# A minibinder for a Chromadorea CLIC N-terminal domain-containing protein

The binder covers a mostly helical surface on a CLIC N-terminal domain-containing protein from Chromadorea. This surface includes a loop, a following helix that mixes acidic and hydrophobic side chains, and an aromatic patch on the helices nearer the C-terminus.

Target sequence: MADDYQVSQQYENGHHHDSENGTYKPLLELYVKASGIDSKRIGACLFCQEFWMELYALYEIGLVRVEVKTVNINSEAFKRNFLGAQPPIMIEQEKNATYTDNREIEGRIFHLAKEFQVPLFEKDQVVEKKIESLYRNFKLFVRAKAEYDKEKAQSTSMDDLPAQIKSTYNKVVEQLATIDQ

Starting binder, 93 residues in four helices: SYLSLLLKFLKKLIKLIKKGKIDIEDQFEIQKVARPLIKKGGRKGVKLIAFLLDLAEEIIEKAEKAKKKKKKKSKKKKKNFKDIIDIFKKVIS

A model of the two together, with the target as the first chain:
């Protein structure tokens, strides 16, 4: 049981006064995939990183307490305790709630931000749509070039890339160059 | 500017890749550097930043594993991140 996970980080806030409006901050525990080399470090897991960043934003604003715990997903004790669920897993013990679906985790995080009437993000749909398009094209380029280079067993110069991959590269460059316009 | 904040974040990732490990203090520093990007980019900004960070951590993790197995490490692991660096160099040129 105890060997299945380690508390990798605790966000003990040095703000020792409670919020001006109350005495209680929810405690949110986020279980994340451990690194294969260091059980105290978060492993390569996109969703774990995503939710950690979102929880940190709530913590930094002073809305919640956060504990991040790494788990070894291959251990029998982890499998037994979480019954096949995969990280990220969020637990809010004070509400007897366990969130194993990524939409449930994100939904709870955004609900907390709304409940306390503190926006986590600037609300600018133009910027958000630009970032979404940039993210999509960034992923497409990185993955396509990696696959192509793997097939060629070498690192291909940008000038020598197939037209499709080069087109995606040029789009990412253009999107970055105009992101602030 | 969003681009300048992205450049700061990328520089931090490059430093960590060169260091070859990410400790707990580094993870806190990454969150602090990422915060203004997340605030400006919203939910989609979180995904972009997480993608870049995940890629950097994967490179470092693979490098650490190769070292422990006494195998000669392939330099191919760093090339995906070099492609990202080349994009940003092109943008600021």
């Amino acid at each position: 049981m105890a060997d299945d996970y380690q508390v990798s980080q605790q966000y003990e806030n040095g703000h020792h006064h409670d919020s001006e409006n109350g005495t209680y901050k929810p405690l949110l525990e986020l279980y994340v995939k451990a690194s294969g080399i260091d059980s105290k470090r978060i492993g390569a897991c996109l969703f774990c990183q995503e939710f950690w960043m979102e929880l940190y934003a709530l913590y930094e604003i002073g809305l919640v307490r956060v504990e991040v715990k790494t788990v070894n997903i291959n251990s029998e004790a982890f499998k037994r305790n979480f019954l096949g669920a995969q990280p990220p897993i969020m637990i809010e013990q004070e509400k007897n709630a366990t969130y194993t679906d990524n939409r449930e985790i994100e939904g709870r995080i955004f609900h907390l931000a709304k409940e306390f009437q503190v926006p986590l993000f600037e609300k600018d749909q133009v910027v958000e749509k630009k970032i979404e398009s940039l993210y999509r094209n960034f992923k497409l380029f990185v993955r396509a070039k990696a696959e192509y280079d793997k097939e060629k067993a070498q690192s291909t110069s940008m000038d020598d890339l197939p037209a499709q991959i080069k087109s995606t590269y040029n789009k990412v460059v253009e999107q970055l160059a105009t992101i602030d316009q | 500017s969003y681009l300048s904040l992205l450049l700061k974040f990328l520089k931090k990732l490059i430093k960590l890749i060169k260091k070859g490990k990410i400790d707990i203090e580094d993870q806190f520093e990454i969150q602090k550097v990422a915060r203004p990007l997340i605030k400006k980019g919203g939910r989609k900004g979180v995904k972009l930043i997480a993608f870049l960070l995940d890629l950097a951590e994967e490179i470092i993790e693979k490098a650490e594993k190769a070292k422990k197995k006494k195998k000669k490490k392939s330099k191919k692991k760093k090339k995906n991140f070099k492609d990202i660096i080349d994009i940003f160099k092109k943008v600021i040129s």

All structures, and all gains or losses in binding, are computed rather than measured. Each variant is made from and compared with the parent, the best design at that point. Replacements are always in the binder.

## The central helices and their flanks

K47F/D86W replaces K47 in helix 3, which forms a salt bridge with target E50 and rests on target Y135, and D86 in helix 4, which grazes target Y169. The pair is predicted to be harmless but brings no gain, so the parent stays. F47 lies against both of the lysine's partners, while W86 reaches target S157, M158 and L161. The salt bridge appears dispensable.

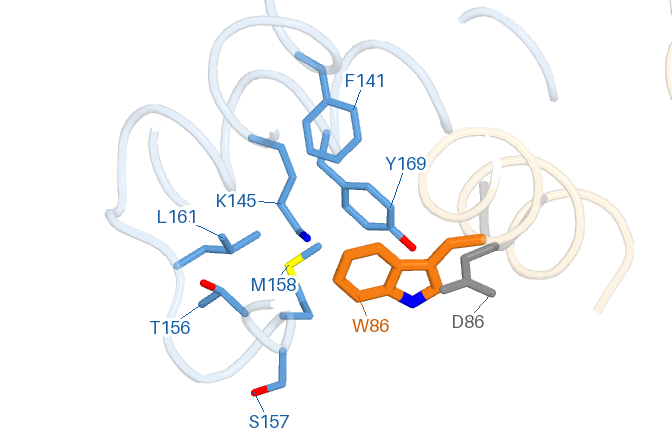
D86W near target S157, M158 and L161, with the old side chain gray, the new one orange and target residues blue. Throughout, dashed lines are the polar contacts of just the one model drawn; the text goes by what most predictions agree on, which may be fewer bonds.

In K39N/K47G/A50W, the old K39 contacts target E122, K47 contacts target E50 and Y135, and A50 sits against target Q49 and E50. This combination is predicted to be harmful. N39 keeps a backbone hydrogen bond to target E122, G47 makes little contact, and W50 meets target C45, L46 and Q49. Binder V46 also loses target E54 and F121. Tryptophan may crowd a close fit, and glycine may loosen helix 3.

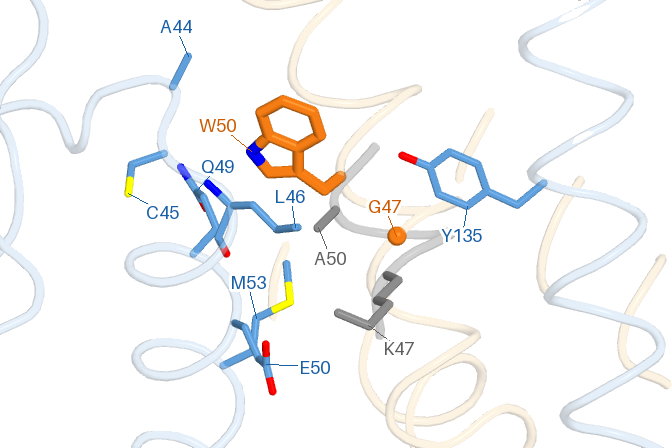
A50W and K47G with target C45, L46, Q49, E50 and Y135.

L3M/K40P/L48R alters L3, whose backbone bonds to target D180; K40, which brushes target E122 and V127; and L48, which lies on target Y135 and F138. It is predicted to be very harmful. No reliable bound arrangement emerges, so contacts cannot explain the loss. A charge forced into the aromatic patch or a proline disrupting helix 2 could be responsible.

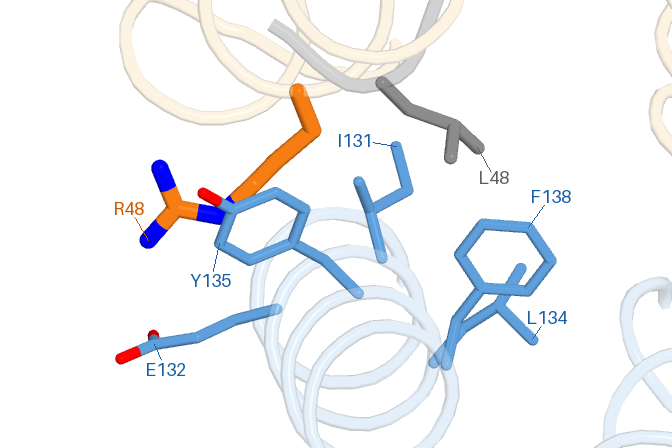
L48R with target I131, L134, Y135 and F138.

V46A/D54P/E64K runs along helix 3. V46 touches target E50, E54 and F121, D54 bonds to the backbone of target C45, and E64 pairs with target R41. The variant is predicted to be harmful. A46 retains only target E50, P54 loses the hydrogen bond, and K64 has no lasting partner. A mid-helix proline is a plausible cause, though the smaller side chain and reversed charge may contribute.

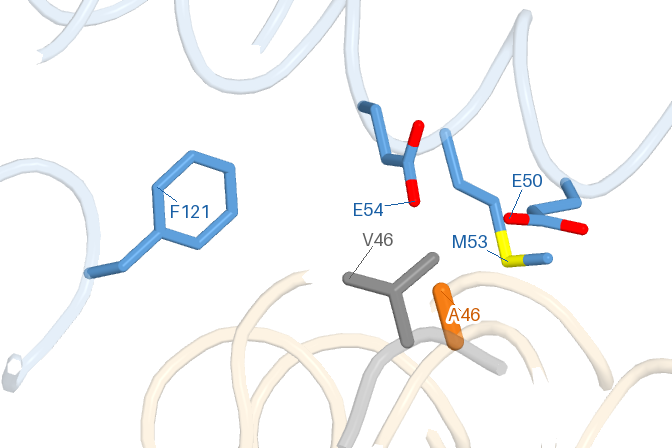
V46A among target E50, M53, E54 and F121.

R43Y/D83E changes R43, which leans on target F110, and D83, which pairs with target K145 but lies near the like-charged target D149. The predicted effect is neutral. Y43 adds a hydrogen bond to target E106, and E83 keeps the salt bridge without the close acidic neighbor. Hydrogen bonds lost farther along helix 3 may offset these gains.

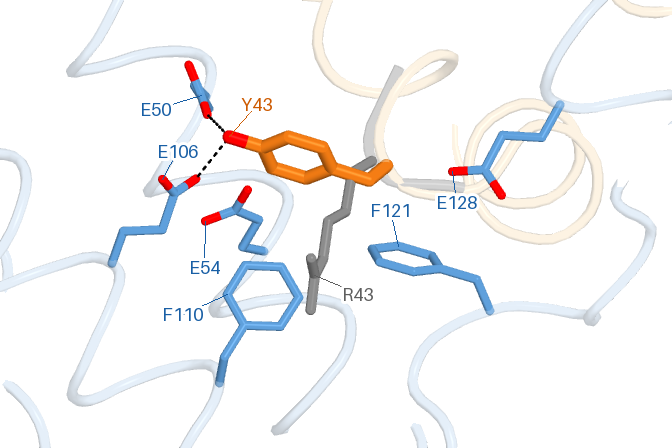
R43Y beside target E106 and F110.

V46I/L55F enlarges V46, seated on target E50, E54 and F121, and L55, which only just reaches target V142. Together they are predicted to be harmless. I46 adds target M53 and F55 settles against target V142, but binder L53 loses target M53. The extra bulk seems to redistribute packing without improving it.

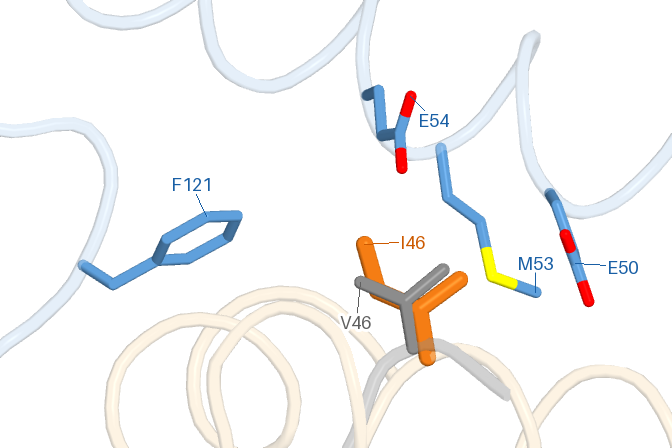
V46I with target E50, M53, E54 and F121.

## Helix 2 and the target loop

Q31N/V46A/E64Q shortens Q31, which touches target M53 and Y56, and V46, which touches target E50, E54 and F121. It also neutralizes E64, the partner of target R41. Predicted binding is about the same. N31 keeps target Y56, A46 keeps target E54, and Q64 touches target I37 with no salt bridge. Since V46A is tolerated here, D54P or E64K more likely explains the earlier loss.

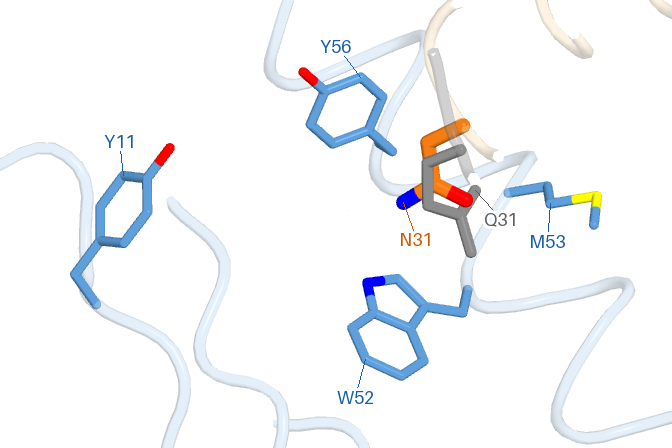
Q31N near target W52, M53 and Y56.

Before I24L/E57D/F88W, I24 skims target S8 and Q9, E57 hydrogen-bonds to target Q49, and F88 rests on target F138 and L176. The set is predicted to be harmless. L24 gains target W52 and T70 and a backbone bond with target K40, while D57 preserves its bond. W88 largely loses contact, which may cancel the gain in helix 2.

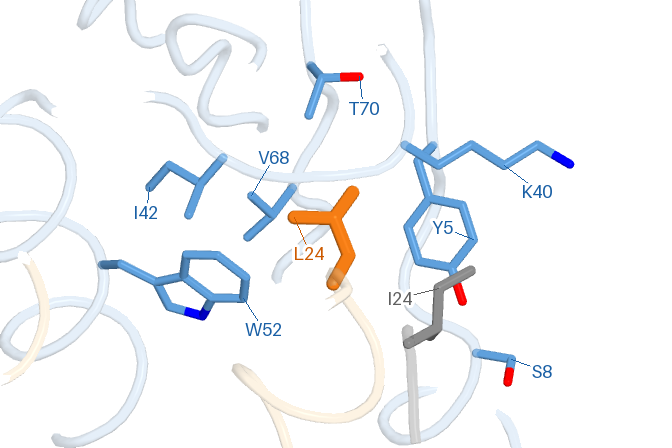
I24L with target K40, W52 and T70.

E58G/E61K/E64W removes three acids facing the target loop. E58 grazes target A44, E61 bonds to the backbone of target G36, and E64 contacts target I37 and R41. Little change in binding is predicted. K61 and W64 both lie against target I37, and G58 has no stable contact. This end of helix 3 seems to accept quite varied chemistry.

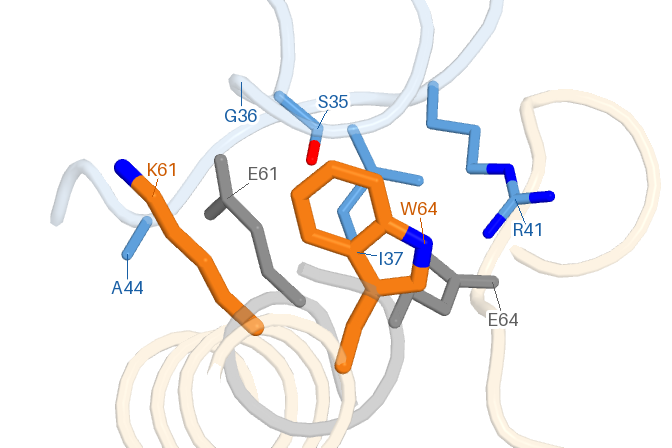
E61K and E64W by target G36, I37 and R41.

## The aromatic patch and its surroundings

I24Y/K90L/V91L replaces I24, in faint contact with target S8 and Q9, along with K90 and V91, which both touch target V173. V91 also reaches target L176 and A177. This variant is predicted to be harmless. Y24 finds no steady partner, L90 moves to target Y169, and L91 to target F138, suggesting that the end of helix 4 can sit in more than one way.

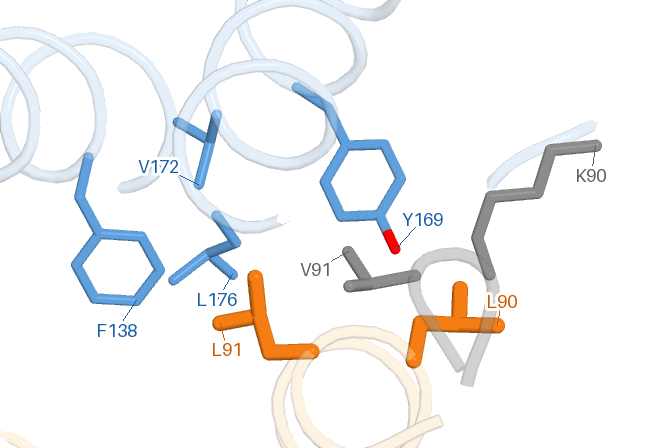
V91L and K90L near target F138 and Y169, with the old binder laid onto the new pose.

E58D/F88W shortens E58, which scarcely reaches target A44, and again enlarges F88, which lies on target F138 and L176. The prediction is neutral. D58 remains marginal and W88 makes no lasting contact, while binder F51 picks up target F138. The contacts of F88 are apparently not essential.

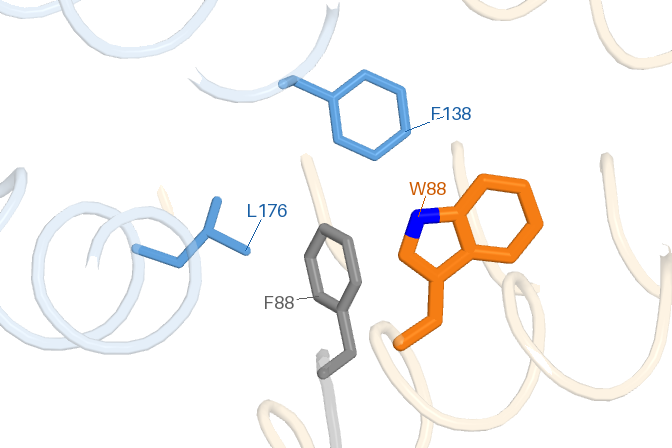
F88W with target F138 and L176.

L3M/F28L changes L3, bonded through its backbone to target D180, and F28, which touches target Y11. It too is predicted to be harmless. M3 keeps the bond and spreads over target L176, A177 and I179, whereas L28 merely brushes target W52. Tolerance of M3 here points to K40P or L48R as the cause of the large loss in L3M/K40P/L48R.

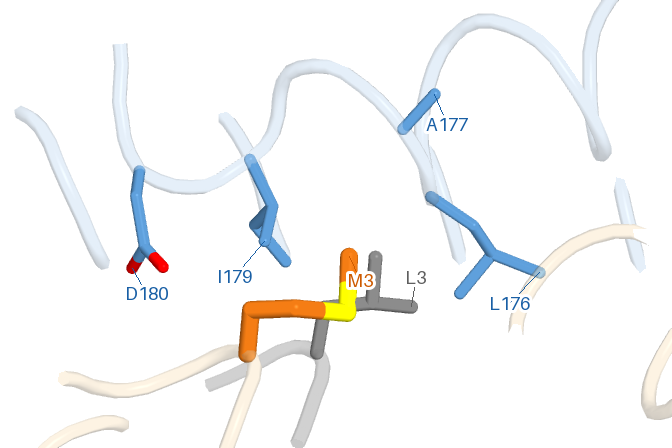
L3M beside target L176, A177, I179 and D180.

In K21E/I49W/F51T, the old K21 grazes target R41, I49 sits on target M53, and F51 spans target Y135, K139 and V142. These replacements are predicted to be strongly harmful. E21 has no stable partner, W49 still meets target M53, and T51 makes only glancing contacts. Threonine probably cannot cover the aromatic patch as a ring does. Tryptophan may also displace its neighbors, since binder A50 and L53 both lose contacts.

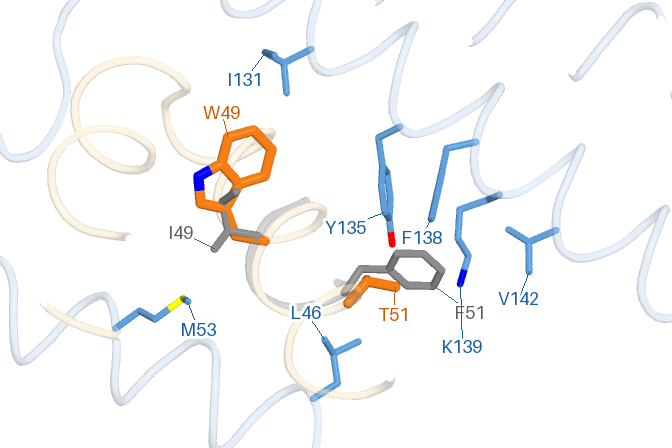
F51T and I49W with target M53, Y135, F138, K139 and V142.

## The polar borders of helix 3

K44Q/D54N, still made from the starting design, removes two charges. K44 lies against target I131 and E132, while D54 bonds to the backbone of target C45 and touches target L46. The pair is predicted to be helpful and becomes the parent. Q44 adds target E128, and N54 keeps both contacts of the aspartate. Amides can hydrogen-bond while costing less to bury than charged groups, which may explain the gain, but neither replacement is tested alone.

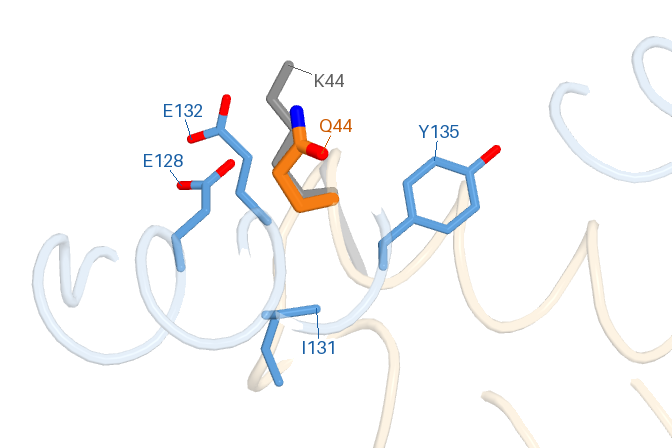
K44Q among target E128, I131 and E132.

Q31L/E57I/I84P builds on this parent, in which Q31 touches target W52, M53 and Y56, E57 touches target A44 and bonds to target Q49, and I84 rests on target F138 and V142. Predicted to be helpful, the whole set is carried forward. L31 keeps the same partners and I57 lies along target I42, G43 and A44, while binder I22 gains a backbone bond with target I42. P84 only grazes target S155. Nonpolar side chains probably suit the surroundings of positions 31 and 57 better, though the proline's own effect cannot be separated.

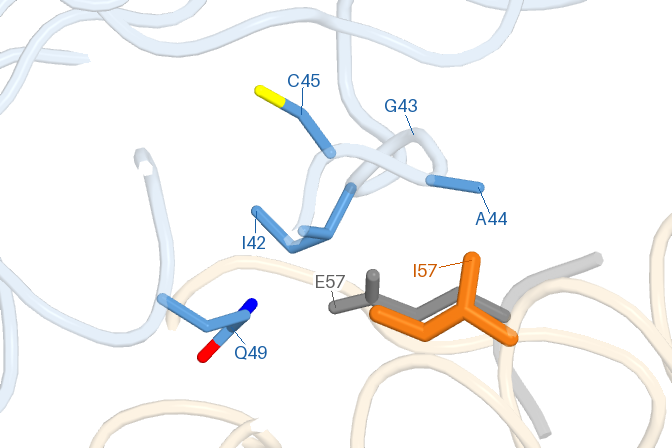
E57I with target I42, G43, A44 and Q49.

## The interface as a whole

The best design carries Q31L/K44Q/D54N/E57I/I84P and is predicted to bind far better than the starting design, with a confidently modelled interface.

Final sequence: SYLSLLLKFLKKLIKLIKKGKIDIEDQFEILKVARPLIKKGGRQGVKLIAFLLNLAIEIIEKAEKAKKKKKKKSKKKKKNFKDPIDIFKKVIS

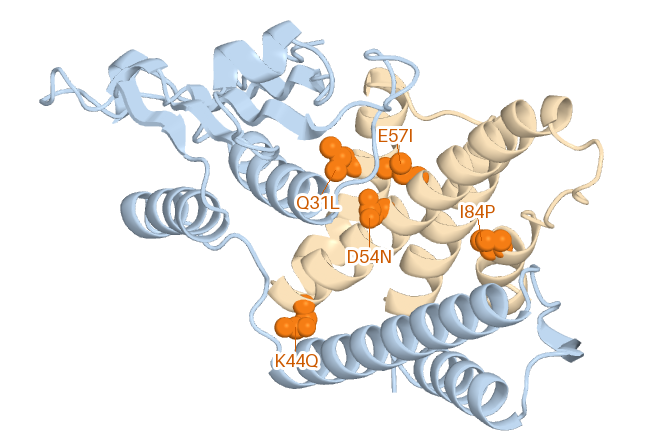
The final complex, with the target pale blue, the binder pale orange and side chains that differ from the start as orange spheres.

The predictions favor an interface carried by binder helix 3. Hydrophobic L48, F51 and L52 cover the patch around target Y135, F138 and V142, while I49, a small A50 and L53 fit against target M53. Helix 2 supports this with L31 on target W52, M53 and Y56, and R35 paired with target E60. Around this core, the favored designs use uncharged side chains: amides at binder positions 44 and 54, the latter bonding to the backbone of target C45, and an aliphatic residue at 57 against the target loop.

Binder positions 24, 43, 46, 58, 61, 64 and 88 each accept some variation, and extra contacts alone do not ensure a predicted gain. Although each was seen only alongside other replacements, the binder changes to avoid are a charge at 48, a small polar residue at 51, tryptophan at 49 or 50, glycine at 47, and proline at 40 or 54.